Q: Which surface of the target does this minibinder cover? The target is the acetoin utilization protein AcuB from Bacillus subtilis.

Target sequence: MIVEQIMKRDVITLTKTDTLETAICKLKEFHIRHLPVVDEERHVIGMITDRDMKQASPSIFEENKRSLFLTRSVDSIMKKDVVCAHPLDFVEEISAVFYEHGIGCLPVVHHQKLIGILTKTDLLRTFVKLTGADQPGSQIEIKVNDITKSLAEISSLCQDLQVKILSVLVYPHDDPGVKVLVFRVKTMNPLPFLQALQRNGHHVVWPSEQRDLL

Starting binder: GESAAERLRRLYEELAKGRDGGRELVRLAYRIEFSADDVEAAANILVDAAIELAERQGDDELAEQLREARESIEDPDRLFVFARRALRQLVFRR

A model of the two together, with the target as the first chain:
Amino acid sequence: MIVEQIMKRDVITLTKTDTLETAICKLKEFHIRHLPVVDEERHVIGMITDRDMKQASPSIFEENKRSLFLTRSVDSIMKKDVVCAHPLDFVEEISAVFYEHGIGCLPVVHHQKLIGILTKTDLLRTFVKLTGADQPGSQIEIKVNDITKSLAEISSLCQDLQVKILSVLVYPHDDPGVKVLVFRVKTMNPLPFLQALQRNGHHVVWPSEQRDLL
Amino acid sequence: GESAAERLRRLYEELAKGRDGGRELVRLAYRIEFSADDVEAAANILVDAAIELAERQGDDELAEQLREARESIEDPDRLFVFARRALRQLVFRR
């Protein structure tokens, strides 16, 4: 899945000569927390956030200074070192960029021009969709030593039992050479599938047999 | 001043000398400074950097895959995205 498939295209922006009052009004009016600053050619030249506004603003006990603060241009406080996404970036990998830079928003830029915006909320929504966590289903976790062999065997069992797979993930494990296959399947009664896994020698670690207490 | 492609070239030259420039090269690759005129040059610099790091890490198979990918990916934007991802993965692989 690539960024341009999930990005918001109608981006609320500022120019560098816009006032901080204009920035605050747009943040409130559109219920957003991030505003790209663009030039006349729609090149991204900066970013301003509600956090940046709070950190730069006078305290509430200094209201006379607040009026002067609001007349300043966005250029005076905007972040100029802007981290951006490309429309062809993989969404799964762009999540690492959010984490590494501690940011809540990435402008999506093609040849310097702003074409979209991507937020942590958009990534969270995408993660929910990709895992099938927004659908009724059951999660089964299986400890494996050979991912390819185990995946082939378990997929065959799903086909035989007509169990619909919503997602499959591979998780690390503390033990060397061990991985965890995490299946989310479209059934609220996973017992026949669990029994088939156990009969075929698969090491189910979730749900445990103790949790069959149910 | 200095174009984004010129800055990438300078950082690559420092990396080629054995300096720890890979992280800064990745940081610059994720900035908004590349025009349509610069993107092909930037992509090729980033592939060169990724090949250099792969070879230093003893991963000659990956270095060859990077060379083959450069020849097979004709779209400069696709090559750019590929190259910066590959470089990032090599820089943070340890």
């Amino acid at each position: 899945m690539i960024v341009e498939q999930i990005m918001k295209r109608d981006v609320i922006t500022l120019t560098k000569t816009d006032t901080l009052e204009t920035a605050i009004c747009k943040l409130k009016e559109f219920h957003i927390r991030h505003l790209p600053v663009v030039d006349e050619e729609r090149h991204v030249i900066g970013m301003i956030t509600d956090r940046d506004m709070k950190q730069a603003s006078p305290s509430i006990f200094e209201e006379n200074k607040r009026s002067l603060f609001l007349t300043r241009s966005v250029d005076s406080i905007m972040k100029k070192d802007v981290v951006c996404a490309h429309p062809l970036d993989f969404v799964e990998e762009i999540s690492a960029v959010f984490y590494e830079h501690g940011i809540g928003c990435l402008p999506v830029v093609h040849h310097q021009k702003l074409i979209g915006i991507l937020t942590k909320t958009d990534l969270l929504r995408t993660f929910v969709k990709l895992t099938g966590a927004d659908q009724p289903g059951s999660q089964i976790e299986i400890k494996v030593n050979d991912i390819t062999k185990s995946l082939a065997e378990i997929s065959s069992l799903c086909q035989d039992l007509q169990v619909k797979i919503l997602s499959v993930l591979v998780y690390p494990h503390d033990d060397p050479g061990v991985k965890v296959l995490v299946f989310r399947v479209k059934t609220m009664n996973p017992l026949p599938f669990l029994q088939a896994l156990q009969r075929n020698g698969h090491h189910v670690v979730w749900p445990s047999e103790q949790r069959d207490l149910l | 001043g200095e174009s984004a492609a010129e800055r990438l070239r300078r950082l690559y030259e420092e990396l080629a000398k054995g300096r720890d420039g890979g992280r800064e090269l990745v940081r610059l690759a994720y900035r908004i400074e590349f025009s349509a005129d610069d993107v092909e040059a930037a992509a090729n610099i980033l592939v060169d950097a990724a090949i250099e790091l792969a070879e230093r890490q003893g991963d000659d198979e990956l270095a060859e895959q990077l060379r083959e990918a450069r020849e097979s990916i004709e779209d400069p934007d696709r090559l750019f995205v590929f190259a910066r991802r590959a470089l990032r993965q090599l820089v943070f692989r340890r």

A: It covers the target's loop residues from D81 to F90, a helix face from E93 to H101, and a strand and loop from V109 to Q112. The patch mixes acidic side chains, histidines and hydrophobic groups. All structures and binding outcomes here are computed, with nothing measured at the bench.

Q: What do R27E, D38E and N44D do to the starting binder?

A: Predicted binding is about the same, so the start remains the current lead. Reversing the charge at position 27 in helix 2 removes a salt bridge to target D81, which suggests that bridge is dispensable. In helix 3, E38 only grazes target Q112, and position 44 makes no lasting contact.

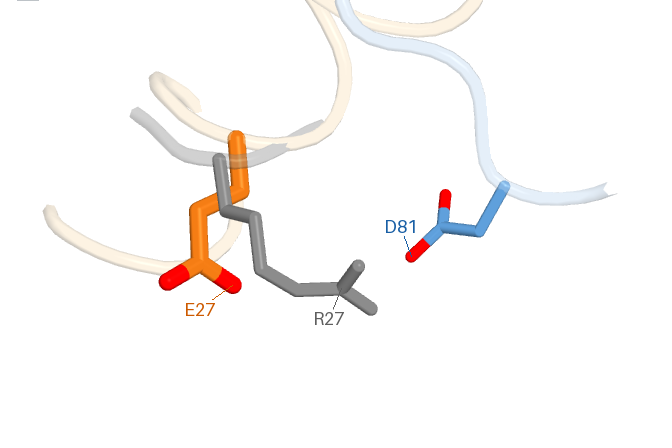
R27E near target D81, with the old side chain gray, the new one orange and the target's residues blue. Dashes in these pictures mark polar contacts in a single prediction; the discussion ignores those that don't recur across predictions.

Q: What about R31W with D77W?

A: This variant is predicted to bind more weakly and is dropped. R31 in helix 2 had a salt bridge to target D81 and lay against V83, while D77 in helix 5 hydrogen-bonded to target H86, H110 and H111. Bulky, neutral tryptophans probably cannot replace those polar contacts, though the variant has no reliable placement.

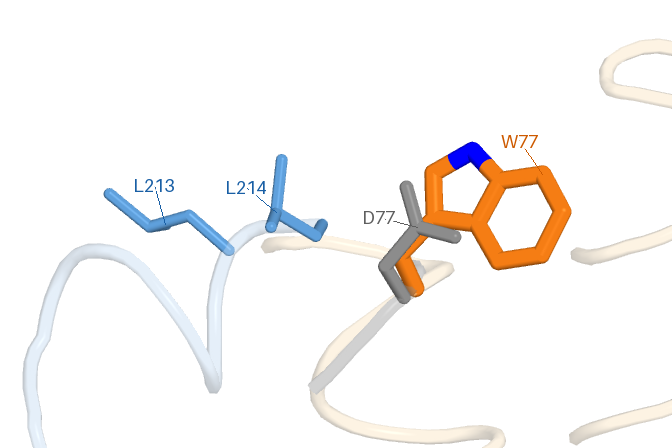
D77W with target L213 and L214, the old binder laid onto the new pose.

Q: And F34L with F82E?

A: Predicted binding hardly moves, and neither edit is kept. Loop residue F34 skimmed target H111 and Q112, whereas L34 forms a main-chain hydrogen bond with Q112. E82 in helix 5 just reaches target F90. Binder R78 gains contact with target L88, but losses at binder R27, D77 and F80 may offset the gains.

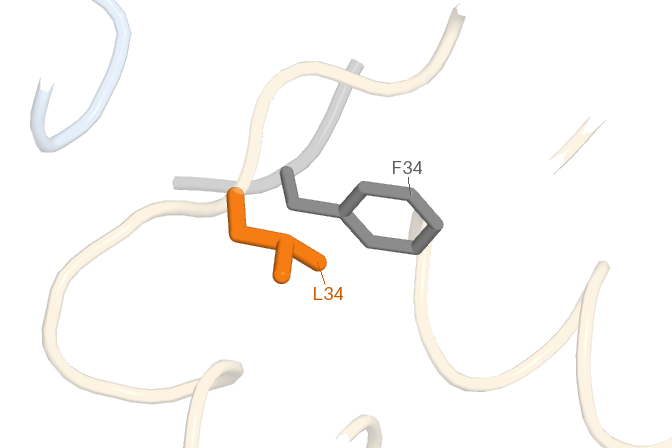
F34L, with no target residue close enough to draw.

Q: How do S35T and F80S fare?

A: Weaker binding is predicted, so the current lead stands. Loop residue S35 rested against target Q112, and F80 in helix 5 against target H86. Serine cannot cover a histidine as an aromatic ring can, which may explain the loss, but the new pose is uncertain and S35T could contribute.

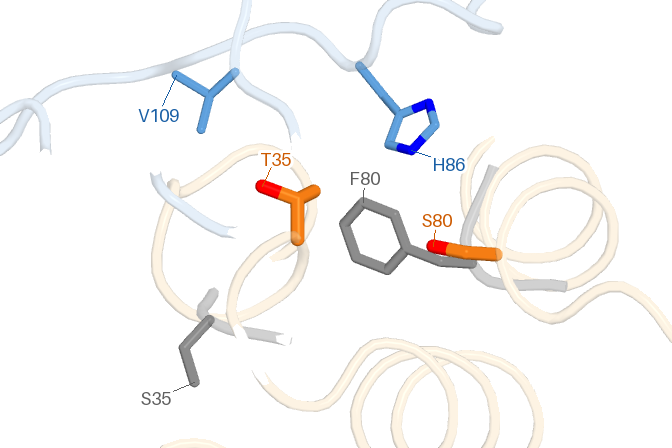
S35T and F80S with target H86 and V109, the old binder laid onto the new pose.

Q: What happens with R27E, E33N and N44D?

A: The variant is predicted to bind more tightly and becomes the current lead. E27 gives up the bridge to target D81 and brushes H101, D44 has no stable partner, and loop position 33 lightly touches target Q112 before and after. R27E and N44D made no difference alongside D38E, which points to E33N. Removing a negative charge near an acidic surface may help, but the contacts do not explain the gain.

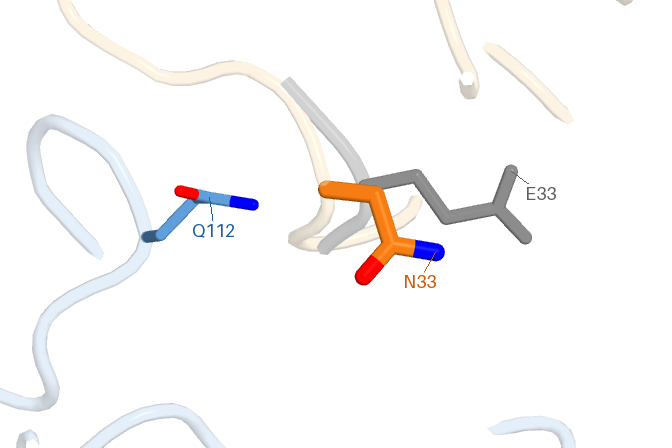
E33N beside target Q112.

Q: What do A36T and R78I do from there?

A: They leave predicted binding much as it was and are set aside. A36 in helix 3 sat against target H111, which the branched threonine only grazes. Position 78 in helix 5 stays at the edge of target L88. Gains at binder Y30, N33 and S35 seem to balance lost packing at D77 and F80.

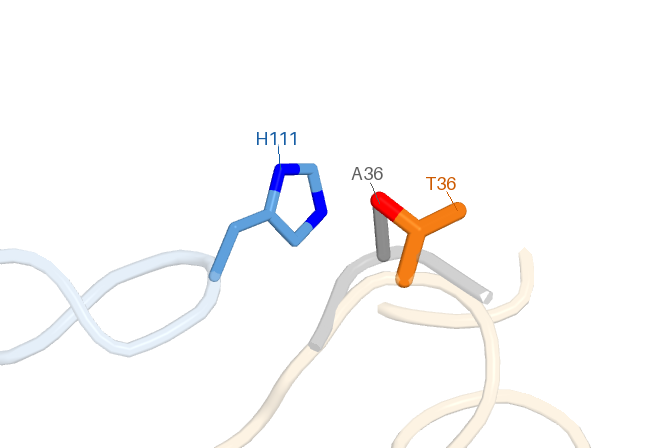
A36T beside target H111.

Q: And D38E with F80Y?

A: This pair is predicted to bind slightly more tightly, and both edits carry forward. Tyrosine keeps an aromatic ring against target H86, and the longer E38 just reaches target Q112. The contacts change too little to assign the small gain to either edit.

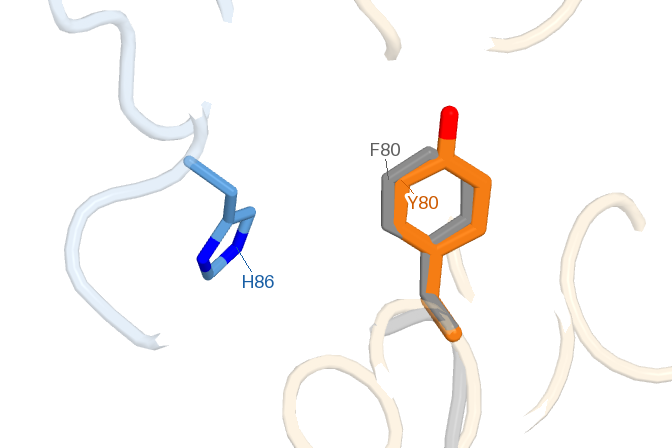
F80Y beside target H86.

Q: What comes of N33D, R78E and F92L?

A: No real change in binding is predicted, so the current lead stays. In that design N33 lies against target V109 and Q112, with a backbone hydrogen bond to Q112. The similarly shaped aspartate keeps the packing without the bond. Helix 5 positions 78 and 92 remain in marginal contact with target L88 and E100, respectively.

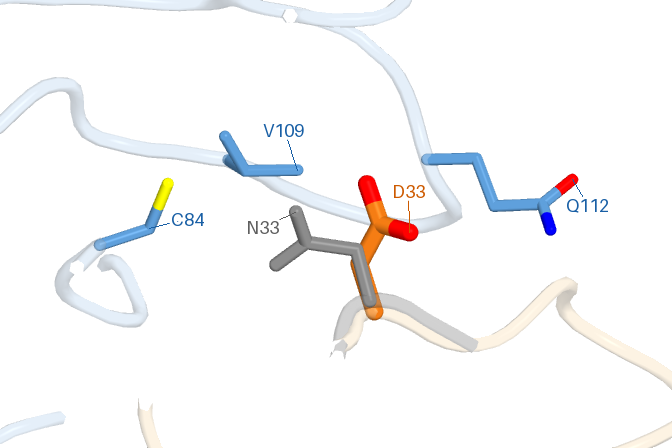
N33D with target C84, V109 and Q112.

Q: How about N33D, D77S and V81T?

A: That variant is predicted to bind far more weakly and is discarded. Its placement is unreliable. D77 had hydrogen-bonded to target H86 and H111, and V81, also in helix 5, nestled against target H86 and L88. Since N33D was tolerated before, the likelier causes are the shorter, uncharged serine and a threonine hydroxyl placed beside leucine.

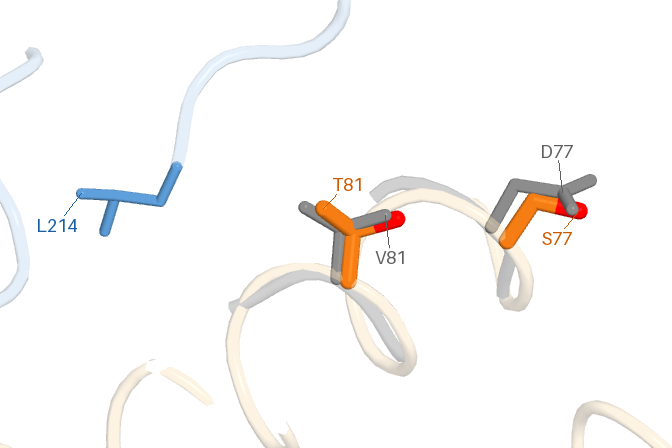
D77S and V81T with target L214, the old binder laid onto the new pose.

Q: What do Y80S and R88Y give?

A: Much weaker predicted binding, so neither is kept. These helix 5 edits remove the ring against target H86 and the salt bridge to target E100, and no dependable pose emerges. Both variants with serine at 80 fare worse, though each carries another edit.

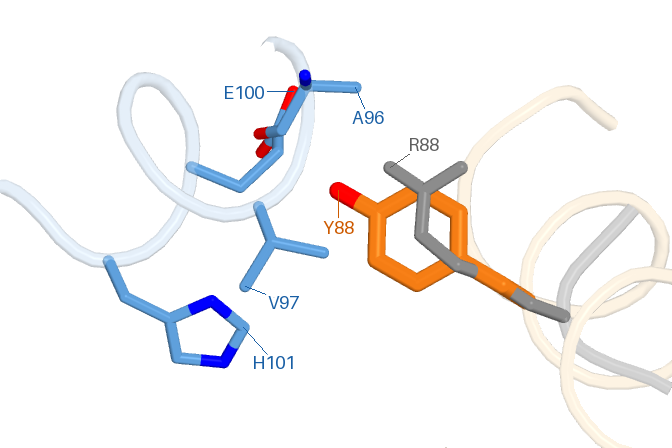
R88Y with target A96, V97, E100 and H101.

Q: And D77S with R88D?

A: It is predicted to bind far more weakly, leaving the current lead in place. The new pose is unsettled, but serine removes the carboxylate that engaged target H86 and H111, and aspartate puts a negative charge where arginine paired with target E100. Repulsion there is plausible, though the two effects cannot be separated.

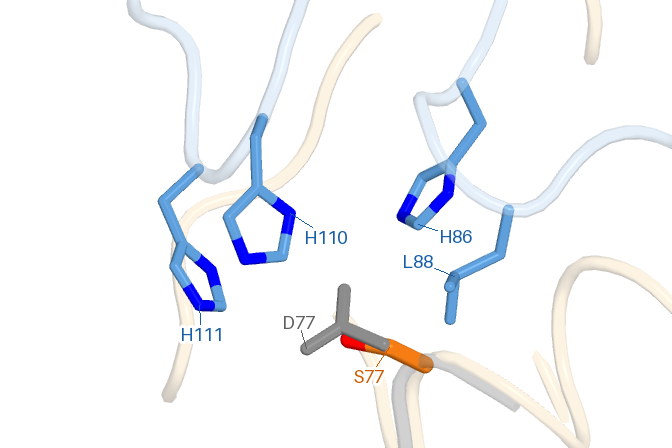
D77S with target H86, L88, H110 and H111.

Q: What is the effect of Y30R and N33G?

A: The variant is predicted to bind about as tightly and is not adopted. Position 30 in helix 2 keeps its main-chain hydrogen bond with target C84, trading contact with target V97 for V83 and a salt bridge to D89. G33 loses packing on target V109 and Q112 but retains the backbone bond to Q112. Bonds involving the backbone may help both positions tolerate such different side chains.

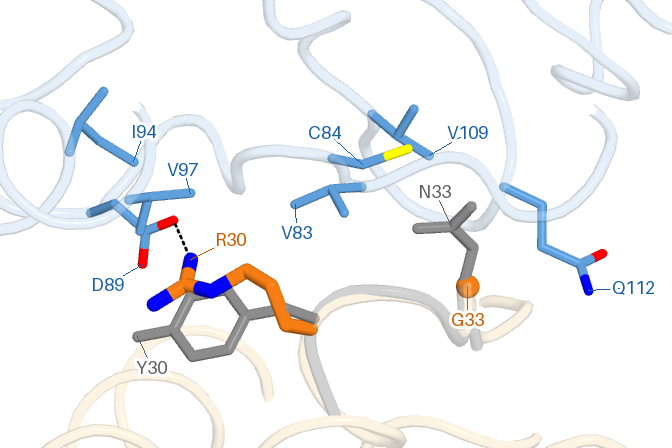
Y30R and N33G with target V83, C84, D89, V97, V109 and Q112.

Q: What about A36P with I45V?

A: These helix 3 edits are predicted to make it bind more weakly and are left behind. P36 still meets target H111, and position 45 has no persistent target contact. However, binder N33 loses its bond to target Q112, D77 loses packing on target H111, and R88 switches from target E100 to E93. A rigid proline or a smaller side chain at 45 might shift how the binder sits.

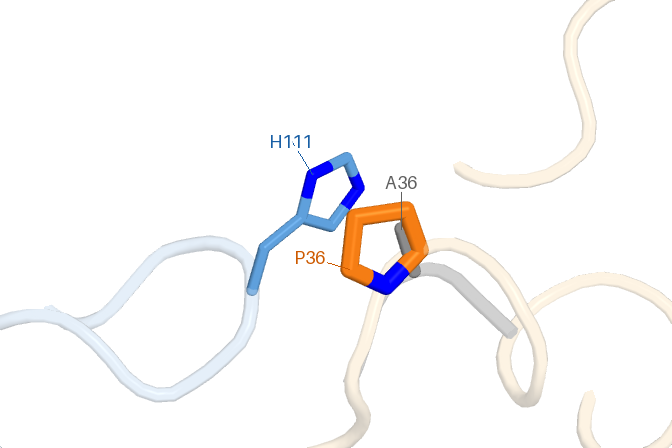
A36P beside target H111.

Q: And R85M with F92H?

A: Tighter binding is predicted, making this the current lead. In helix 5, M85 still lies against target E93, though it gives up arginine's salt bridge there and its contact with target F90. H92 settles against target E100, which phenylalanine only brushed. Binder R88 now bridges to target E93 as well as E100, and N33 gains contact with target C84. Histidine may suit the acidic helix better while R88 takes over from R85, but neither edit appears alone.

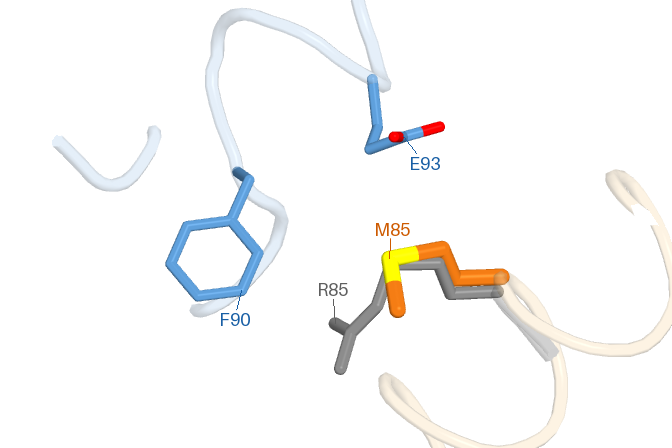
R85M with target F90 and E93.

Q: Which design is best overall?

A: The one carrying R27E, E33N, D38E, N44D, F80Y, R85M and F92H. It is predicted to bind far more tightly than the start, with moderate confidence in the modelled interface.

Final binder: GESAAERLRRLYEELAKGRDGGRELVELAYRINFSADEVEAAADILVDAAIELAERQGDDELAEQLREARESIEDPDRLYVFARMALRQLVHRR

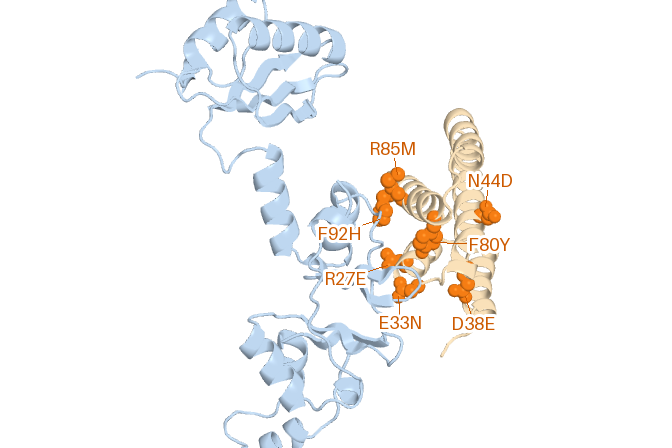
The final complex, with the target pale blue, the binder pale orange and side chains that differ from the start as orange spheres.

Q: What does this target want from a binder?

A: The predictions favor a helix 5 that matches both the target's histidines and its acids. Around target H86, that means aspartate at binder position 77, an aromatic ring at 80 and hydrophobic valine at 81. Along the acidic stretch, it means arginine at 84 for target D89 and at 88 for target E93 and E100, with M85 and H92 favored as a pair.

Elsewhere, binder R31 pairs with target D81, the backbone at 30 bonds to target C84, and small residues at 33, 35 and 36 fit beside target H111 and Q112. Binder positions 27, 30, 34, 78 and 82 appear tolerant of change.

The predictions disfavor variants that replace D77, put serine at 80 or remove the positive charge at 88, as well as A36P with I45V. Because the edits come in groups, each single-position preference remains an inference.